# Fitting a helical minibinder to rubrerythrin

This site on rubrerythrin poses a problem of mixed chemistry. Leucine, isoleucine and phenylalanine side chains lie among lysines and arginines on its helices, next to a terminal loop rich in aromatic rings. A binder has to cover the nonpolar surface without leaving polar groups cut off from both water and a partner.

Target sequence: MSIEDILKVAENFEIEGFKFYKEKKEEVKNKLAREVLEFLQEMEKEHTEYIRKIRKALEEEEEIPVAPLDTTKDFFNERLRGQKIEETPSEDDIKDLSILRMALLIEKDFVNYYDKAAERAKVMEDKTLESILINLREWEKGHVNLVKELILQIFEKNRLDLGFYPF

Starting binder, 88 residues: PEVNNVEDFKEAKEQATDEELNQVLSDLLRAILKYKRQIEKTKDPKEKKELRKEQAHRQLAFEELLKSDLGVESVGEELEESFRRQLQ

The predicted pose of the binder on its target:
Amino acid sequence: MSIEDILKVAENFEIEGFKFYKEKKEEVKNKLAREVLEFLQEMEKEHTEYIRKIRKALEEEEEIPVAPLDTTKDFFNERLRGQKIEETPSEDDIKDLSILRMALLIEKDFVNYYDKAAERAKVMEDKTLESILINLREWEKGHVNLVKELILQIFEKNRLDLGFYPF
Amino acid sequence: PEVNNVEDFKEAKEQATDEELNQVLSDLLRAILKYKRQIEKTKDPKEKKELRKEQAHRQLAFEELLKSDLGVESVGEELEESFRRQLQ
């Protein structure tokens, strides 16, 4: 699998992620969940654009572009941390949790892809590509943590009303 | 696949697609809510106990699915860590 193949597959994954978030942000009912999906949509757009710039730079034998600023931790701390989902459980929580589970699986697939791609770049002894793919992997790990936090908030809200008990 | 308890979930996880597991998630939550409403309307303590038992089976399966997705050993411990982060 060539460097171009690695980056083309990455770009396609990011485009599909962007499409998922664009569609699903309109389907979720919880306001905080919508804000998270809007943020993730924008992040997948930035990743797509970054990968396209890398591919163009490689094609034209130019310097690899600087990565865009990762704002996931700032978003987590400013918007998600300390906010509480409304305490009244609803049937909307079932759909929202289902959508967020799909988001979690997508973000885990990104982490896994970039992890495998970085290992391949290491075997190819391409340190620049390896560094880029590791950076993208770590960025997507931040997205995994963001989605996990939201899932946990919805779970806790429903845990009290659904009769869940620690065992 | 129909999932009513932890054993059903573990069996389904071996062969089910992500879409099928997402349907399992939705079905478990609906069942848990349905049992909750039935329990609230039930006066007989023996019938109420049986309903709680059935609800608990689905609740444990739901938690097992969530542990698998989150990659954690305990959903309860993950919730405590989340609350600690919120208090900072």
């Amino acid at each position: 699998m060539s460097i171009e193949d690695i980056l083309k597959v990455a770009e396609n994954f990011e485009i599909e992620g962007f499409k998922f978030y664009k569609e699903k942000k309109e389907e979720v009912k919880n306001k905080l969940a919508r804000e998270v999906l809007e943020f993730l949509q924008e992040m997948e757009k930035e990743h797509t654009e970054y990968i396209r710039k890398i591919r163009k730079a490689l094609e034209e034998e130019e310097e690899i572009p600087v990565a865009p600023l990762d704002t996931t931790k700032d978003f987590f701390n400013e918007r998600l941390r300390g906010q509480k989902i409304e305490e009244t459980p609803s049937e909307d929580d079932i759909k929202d949790l289902s959508i967020l589970r799909m988001a979690l699986l997508i973000e885990k697939d990104f982490v896994n892809y970039y992890d495998k791609a970085a290992e391949r770049a290491k075997v190819m002894e391409d340190k620049t590509l390896e560094s880029i793919l590791i950076n993208l992997r770590e960025w997507e790990k931040g997205h995994v943590n963001l989605v996990k936090e939201l899932i946990l908030q919805i779970f806790e809200k429903n845990r009290l009303d659904l009769g869940f008990y620690p065992f | 696949p129909e999932v009513n308890n932890v054993e059903d979930f573990k069996e389904a996880k071996e062969q089910a697609t992500d879409e099928e597991l997402n349907q399992v998630l939705s079905d478990l939550l609906r069942a848990i809510l349905k049992y909750k409403r039935q329990i609230e309307k039930t006066k007989d303590p023996k019938e109420k106990k049986e309903l709680r038992k059935e609800q608990a089976h689905r609740q444990l399966a739901f938690e097992e699915l969530l542990k698998s997705d989150l990659g954690v050993e305990s959903v309860g411990e993950e919730l405590e860590e989340s609350f600690r982060r919120q208090l900072q």

Every structure described here, and every gain, loss or lack of change, is estimated by computation rather than measured. Each trial is made from the current lead and compared with it, beginning with the starting design.

## Binder helices 2 and 3 against the target's helices

Trial 1 makes the swap L21F in helix 2, and the modelled interface deteriorates. The leucine only grazes target R101, and with phenylalanine the binder cannot be placed reliably. So little direct contact is at stake that the contacts do not explain the loss, though the larger ring may crowd its surroundings. L21 stays.

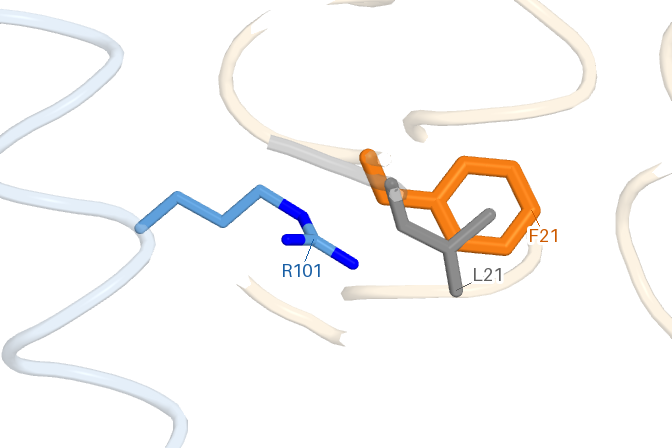
L21F beside target R101, with the old side chain in gray, the new one in orange and the target in blue. Here and below, any dashes link polar atoms that lie close in one sampled model; the discussion ignores those that don't recur across predictions.

In trial 2, E63N in helix 3 leaves computed binding about where it was. The glutamate rests against target F155, which the shorter asparagine scarcely reaches. The binder shifts, so that its K36 hydrogen-bonds to the backbone of target D161 and its L79 meets target F164 and Y165, while its F62 leaves target L97. These changes may offset one another, and the swap is not kept.

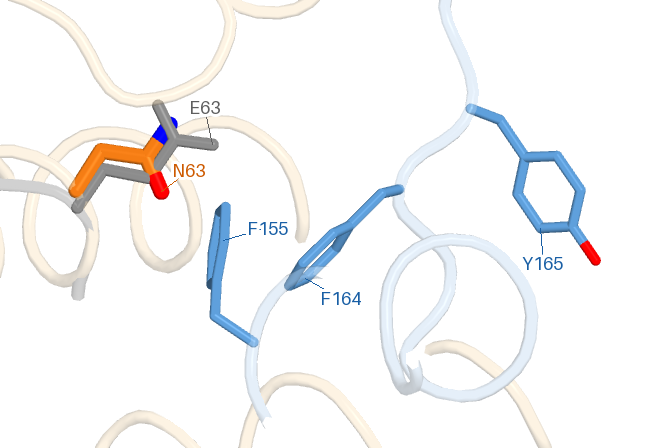
E63N with target F155, F164 and Y165.

L70E, the helix 3 swap of trial 3, is expected to hurt. The leucine lies against target K148 and L152, and its backbone hydrogen-bonds to K148. The glutamate variant yields no dependable model of the complex. Although a nearby lysine could pair with an acid, this position probably needs to cover the lysine's hydrocarbon stem and the neighbouring leucine. The current lead keeps L70.

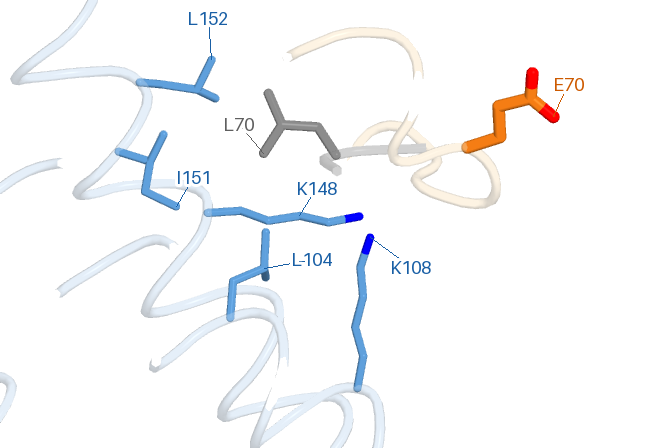
L70E laid onto the earlier design's pose, with target L104, K108, K148, I151 and L152.

Trial 4 puts L33S into helix 2, and the modelled interface holds steady. The leucine's contact with target I94 gives way to a faint one between serine and target E91. Binder L29 picks up target L97, while binder N22 loses its hydrogen bond to target R101. L33 may be dispensable because binder L29 and R30 also cover I94. The serine is not carried forward.

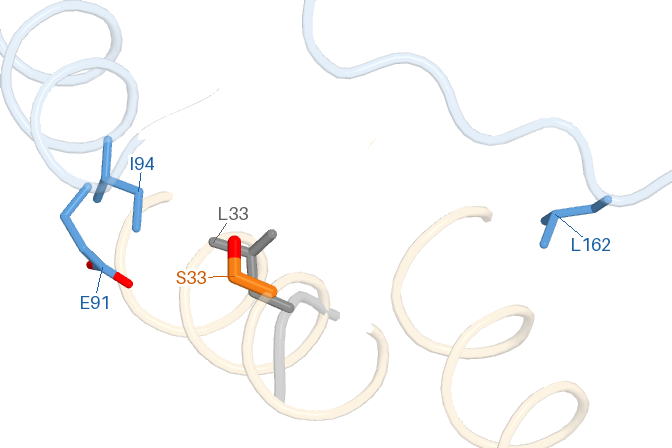
L33S among target E91, I94 and L162.

With Q59L in helix 3, trial 5 makes no real difference to computed binding. The glutamine just brushes target L162, and the leucine finds no lasting partner. The binder moves and its S26 gains a hydrogen bond to target S98, but the added nonpolar surface apparently has nothing to cover. Q59 remains.

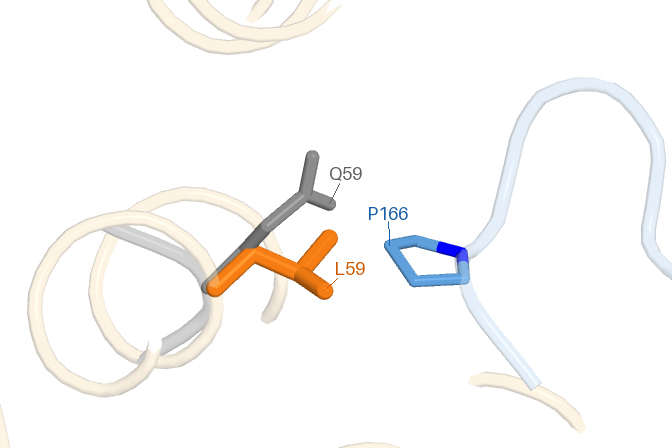
Q59L near target P166, with the old binder laid onto the new pose.

## Around target L97, S98 and R101

Trial 6 introduces N22T in helix 2, and the modelled interface improves greatly. The asparagine sits against target S98 and hydrogen-bonds to its backbone and side chain, as well as to target R101. Threonine gives up the bonds to S98 but still touches it, and keeps the bond to R101. The binder settles differently, bringing its A56 onto target F167 and its L60 onto target L162. The compact, branched side chain may allow a better overall fit, worth more than the lost hydrogen bonds. This variant becomes the current lead.

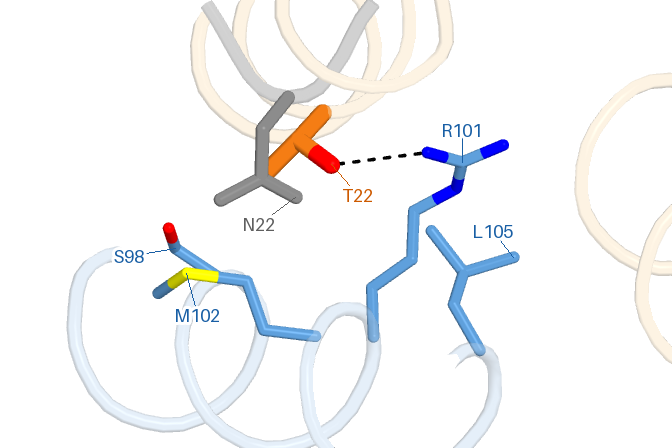
N22T with target S98, R101, M102 and L105.

In trial 7, L25K sends computed binding sharply down. One turn along helix 2 from T22, the leucine nestles against target L97 and R101. With lysine, no convincing bound arrangement emerges. A likely cause is the positive charge placed between a nonpolar side chain and an arginine of like charge. The swap is dropped.

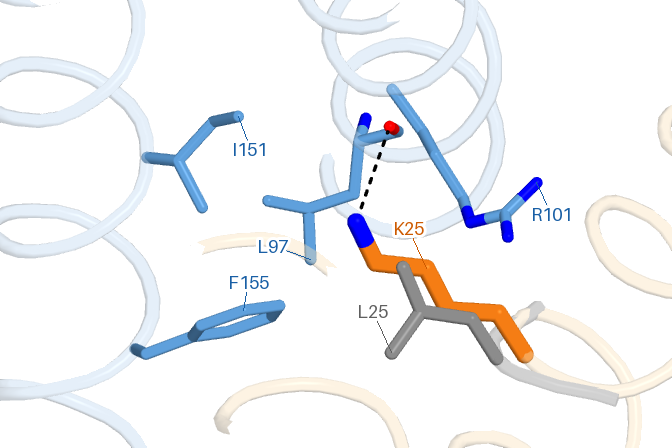
L25K with target L97, R101, I151 and F155.

Trial 8 tests D69Y in helix 3, which is expected to hurt badly. The aspartate lies against target R101 and forms a salt bridge with it, while its backbone hydrogen-bonds to target K108. The tyrosine variant has no well-defined position on the target. Lost charge pairing and added bulk are both plausible causes, and this swap cannot separate them. D69 is retained.

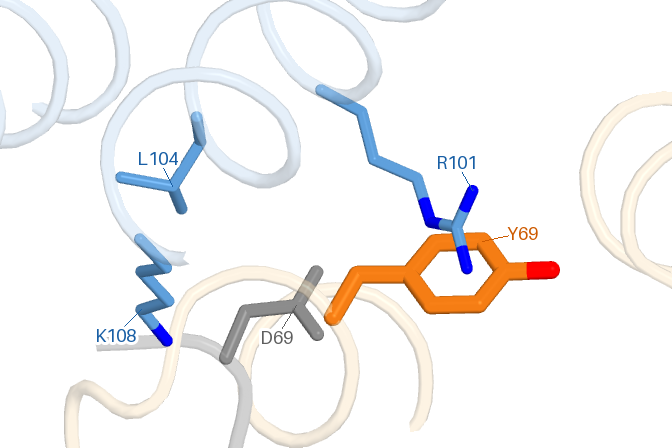
D69Y beside target R101, L104 and K108.

Trial 9 returns to helix 2 with L25Q, and computed binding goes up. Glutamine keeps the contact with target R101 and replaces leucine's nonpolar contact with target L97 by a hydrogen bond to that residue's backbone. The binder shifts toward the terminal loop: its L29 and I32 reach target F164, and its L33 moves from target I94 to L162. Binder L29 also lets go of target D93 and N158. Taken with the lysine result, this suggests that position 25 accepts a neutral polar group far more readily than a positive charge. Q25 joins T22 in the current lead.

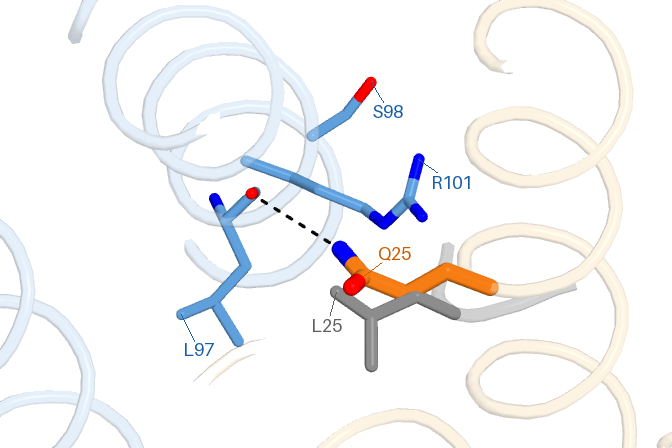
L25Q with target L97, S98 and R101.

## Binder helices 3 and 4 and the F155 patch of the target

Trial 10 combines E63L in helix 3, G76N in the following loop and F83T in helix 4, and the modelled interface improves. In the current lead, E63 only skims target F164, whereas leucine fits against both target F155 and F164. N76 makes glancing contact with target E156 and R159, where glycine had no steady partner. Position 83 has no persistent target contact before or after.

Elsewhere, binder L79 gains target F164, and binder Q25 loses its contact with target R101. Binder Q59 moves its hydrogen bond from the backbone of target Y165 to that of G163, and leaves target F167. A leucine against aromatic rings is a chemically reasonable source of the gain, but no variant isolates it. All three swaps pass into the current lead.

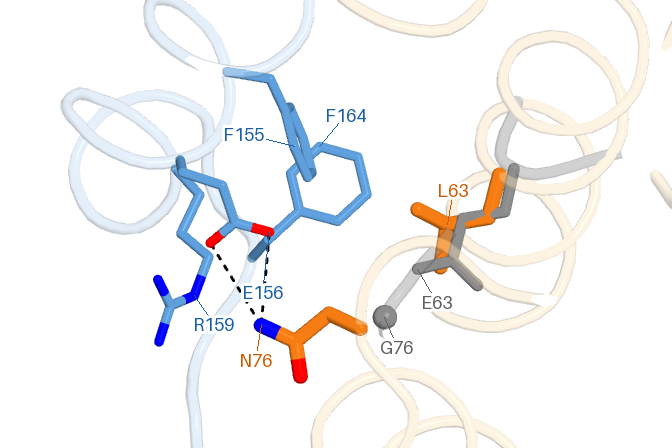
E63L and G76N with target F155, E156, R159 and F164.

After L66V in helix 3, trial 11 shows computed binding essentially unchanged. The leucine touches target F155, and the shorter valine makes no consistent contact. Binder F62, L63, V75 and L79 also surround that ring, which may explain the tolerance. The current lead keeps L66.

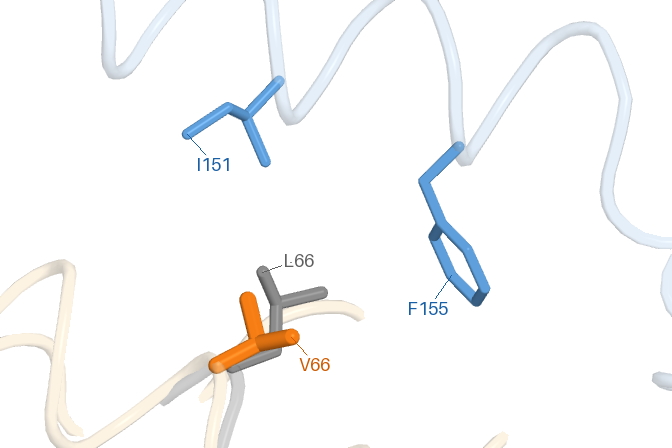
L66V near target I151 and F155.

The helix 4 swap E81K, in trial 12, is expected neither to help nor to hurt. Neither side chain holds a contact with the target, so the charge reversal probably falls outside the interface. It is not adopted.

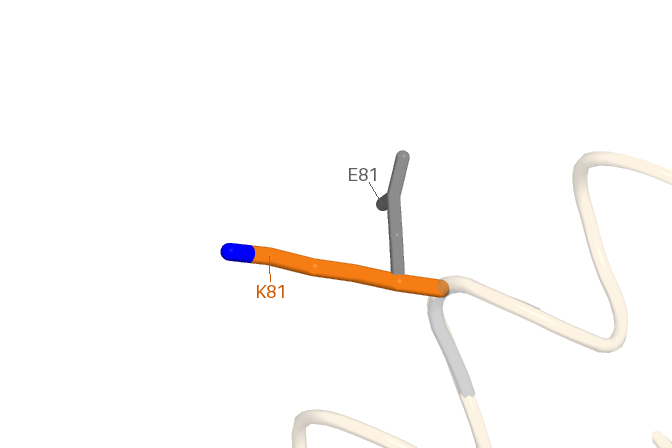
E81K, with no target residue close enough to be drawn.

## The target's terminal loop and its S98 helix

Trial 13 places Q55K in helix 3, and the modelled interface is about as good as before. The glutamine lightly touches target G163 and Y165, and lysine hydrogen-bonds to the backbone of both. However, binder Q59 loses its own bond to G163, so one donor may largely be replacing another. Q55 stays.

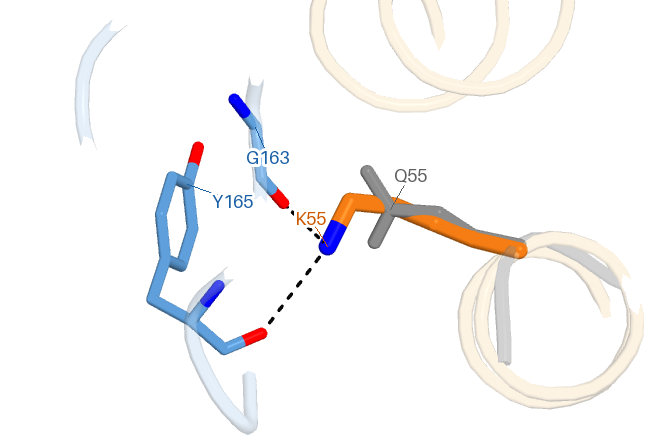
Q55K beside target G163 and Y165.

In trial 14, I32F in helix 2 brings computed binding down. Both side chains lie against target G163 and F164, but neighbouring contacts suffer. Binder Q59 loses its bond to the G163 backbone, binder L63 leaves F164, and binder L79 leaves target F155. The larger ring seems to disturb a closely fitted cluster, and the swap is set aside.

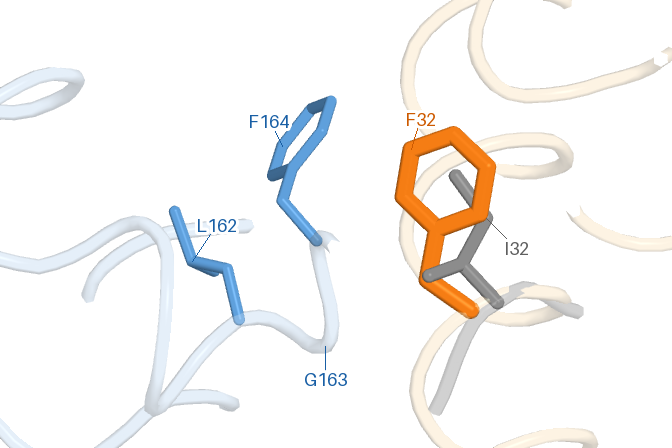
I32F with target L162, G163 and F164.

Trial 15 makes T22W in helix 2, and the modelled interface deteriorates severely. Threonine's contact with target S98 and hydrogen bond to target R101 are replaced by ring contacts with target M102 and L105. Binder Q25 regains R101, but binder D18 loses both its backbone hydrogen bond to R101 and its contact with L105. With threonine ahead of asparagine and far ahead of tryptophan, this position appears to suit a compact polar residue. T22 is kept.

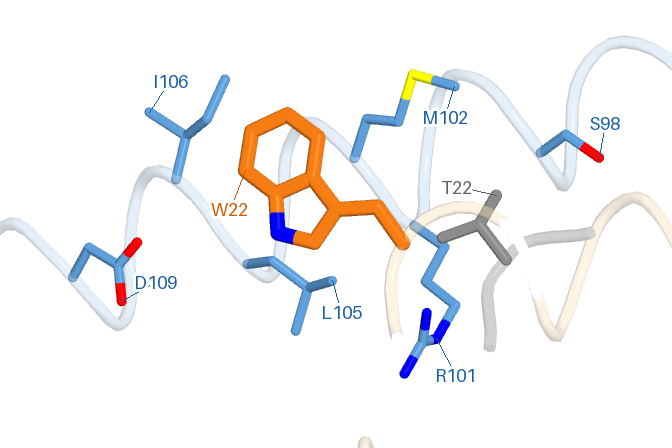
T22W among target S98, R101, M102, L105, I106 and D109.

## The whole interface

The best-ranked design is the lead from trial 10, which carries N22T, L25Q, E63L, G76N and F83T. Its computed binding is far better than that of the starting design, and its interface is predicted with confidence.

Final sequence: PEVNNVEDFKEAKEQATDEELTQVQSDLLRAILKYKRQIEKTKDPKEKKELRKEQAHRQLAFLELLKSDLGVESVNEELEESTRRQLQ

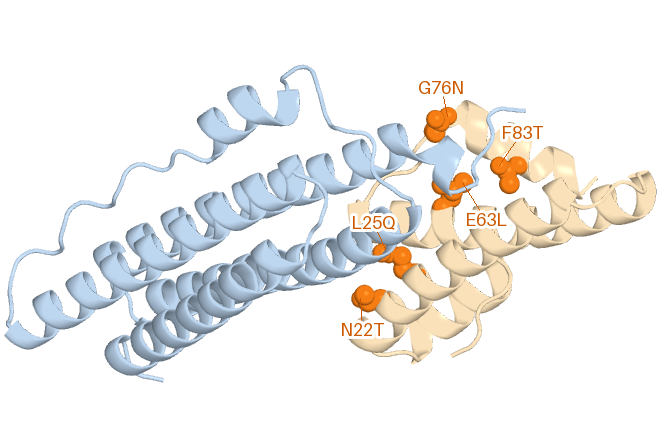
The whole final complex, with the target in pale blue, the binder in pale orange and the side chains that differ from the start as orange spheres.

Around target L97, S98 and R101, the predictions favor well-placed polar groups on the binder: a compact threonine at 22, a neutral glutamine at 25 that reaches the target's backbone, and an aspartate at 69 paired with R101. Binder D18 adds a backbone hydrogen bond to the same arginine.

Around target F155 and F164, they favor a nonpolar cluster of binder L29, I32, F62, L63, V75 and L79, although L63 is tested only alongside other swaps. Binder L70 covers target K148 nearby. The swaps tried at binder positions 33, 55, 59, 66 and 81 make little difference. The changes to avoid, as modelled, are bulky aromatic rings at 21, 22, 32 and 69, a positive charge at 25, and an acid in place of the leucine at 70.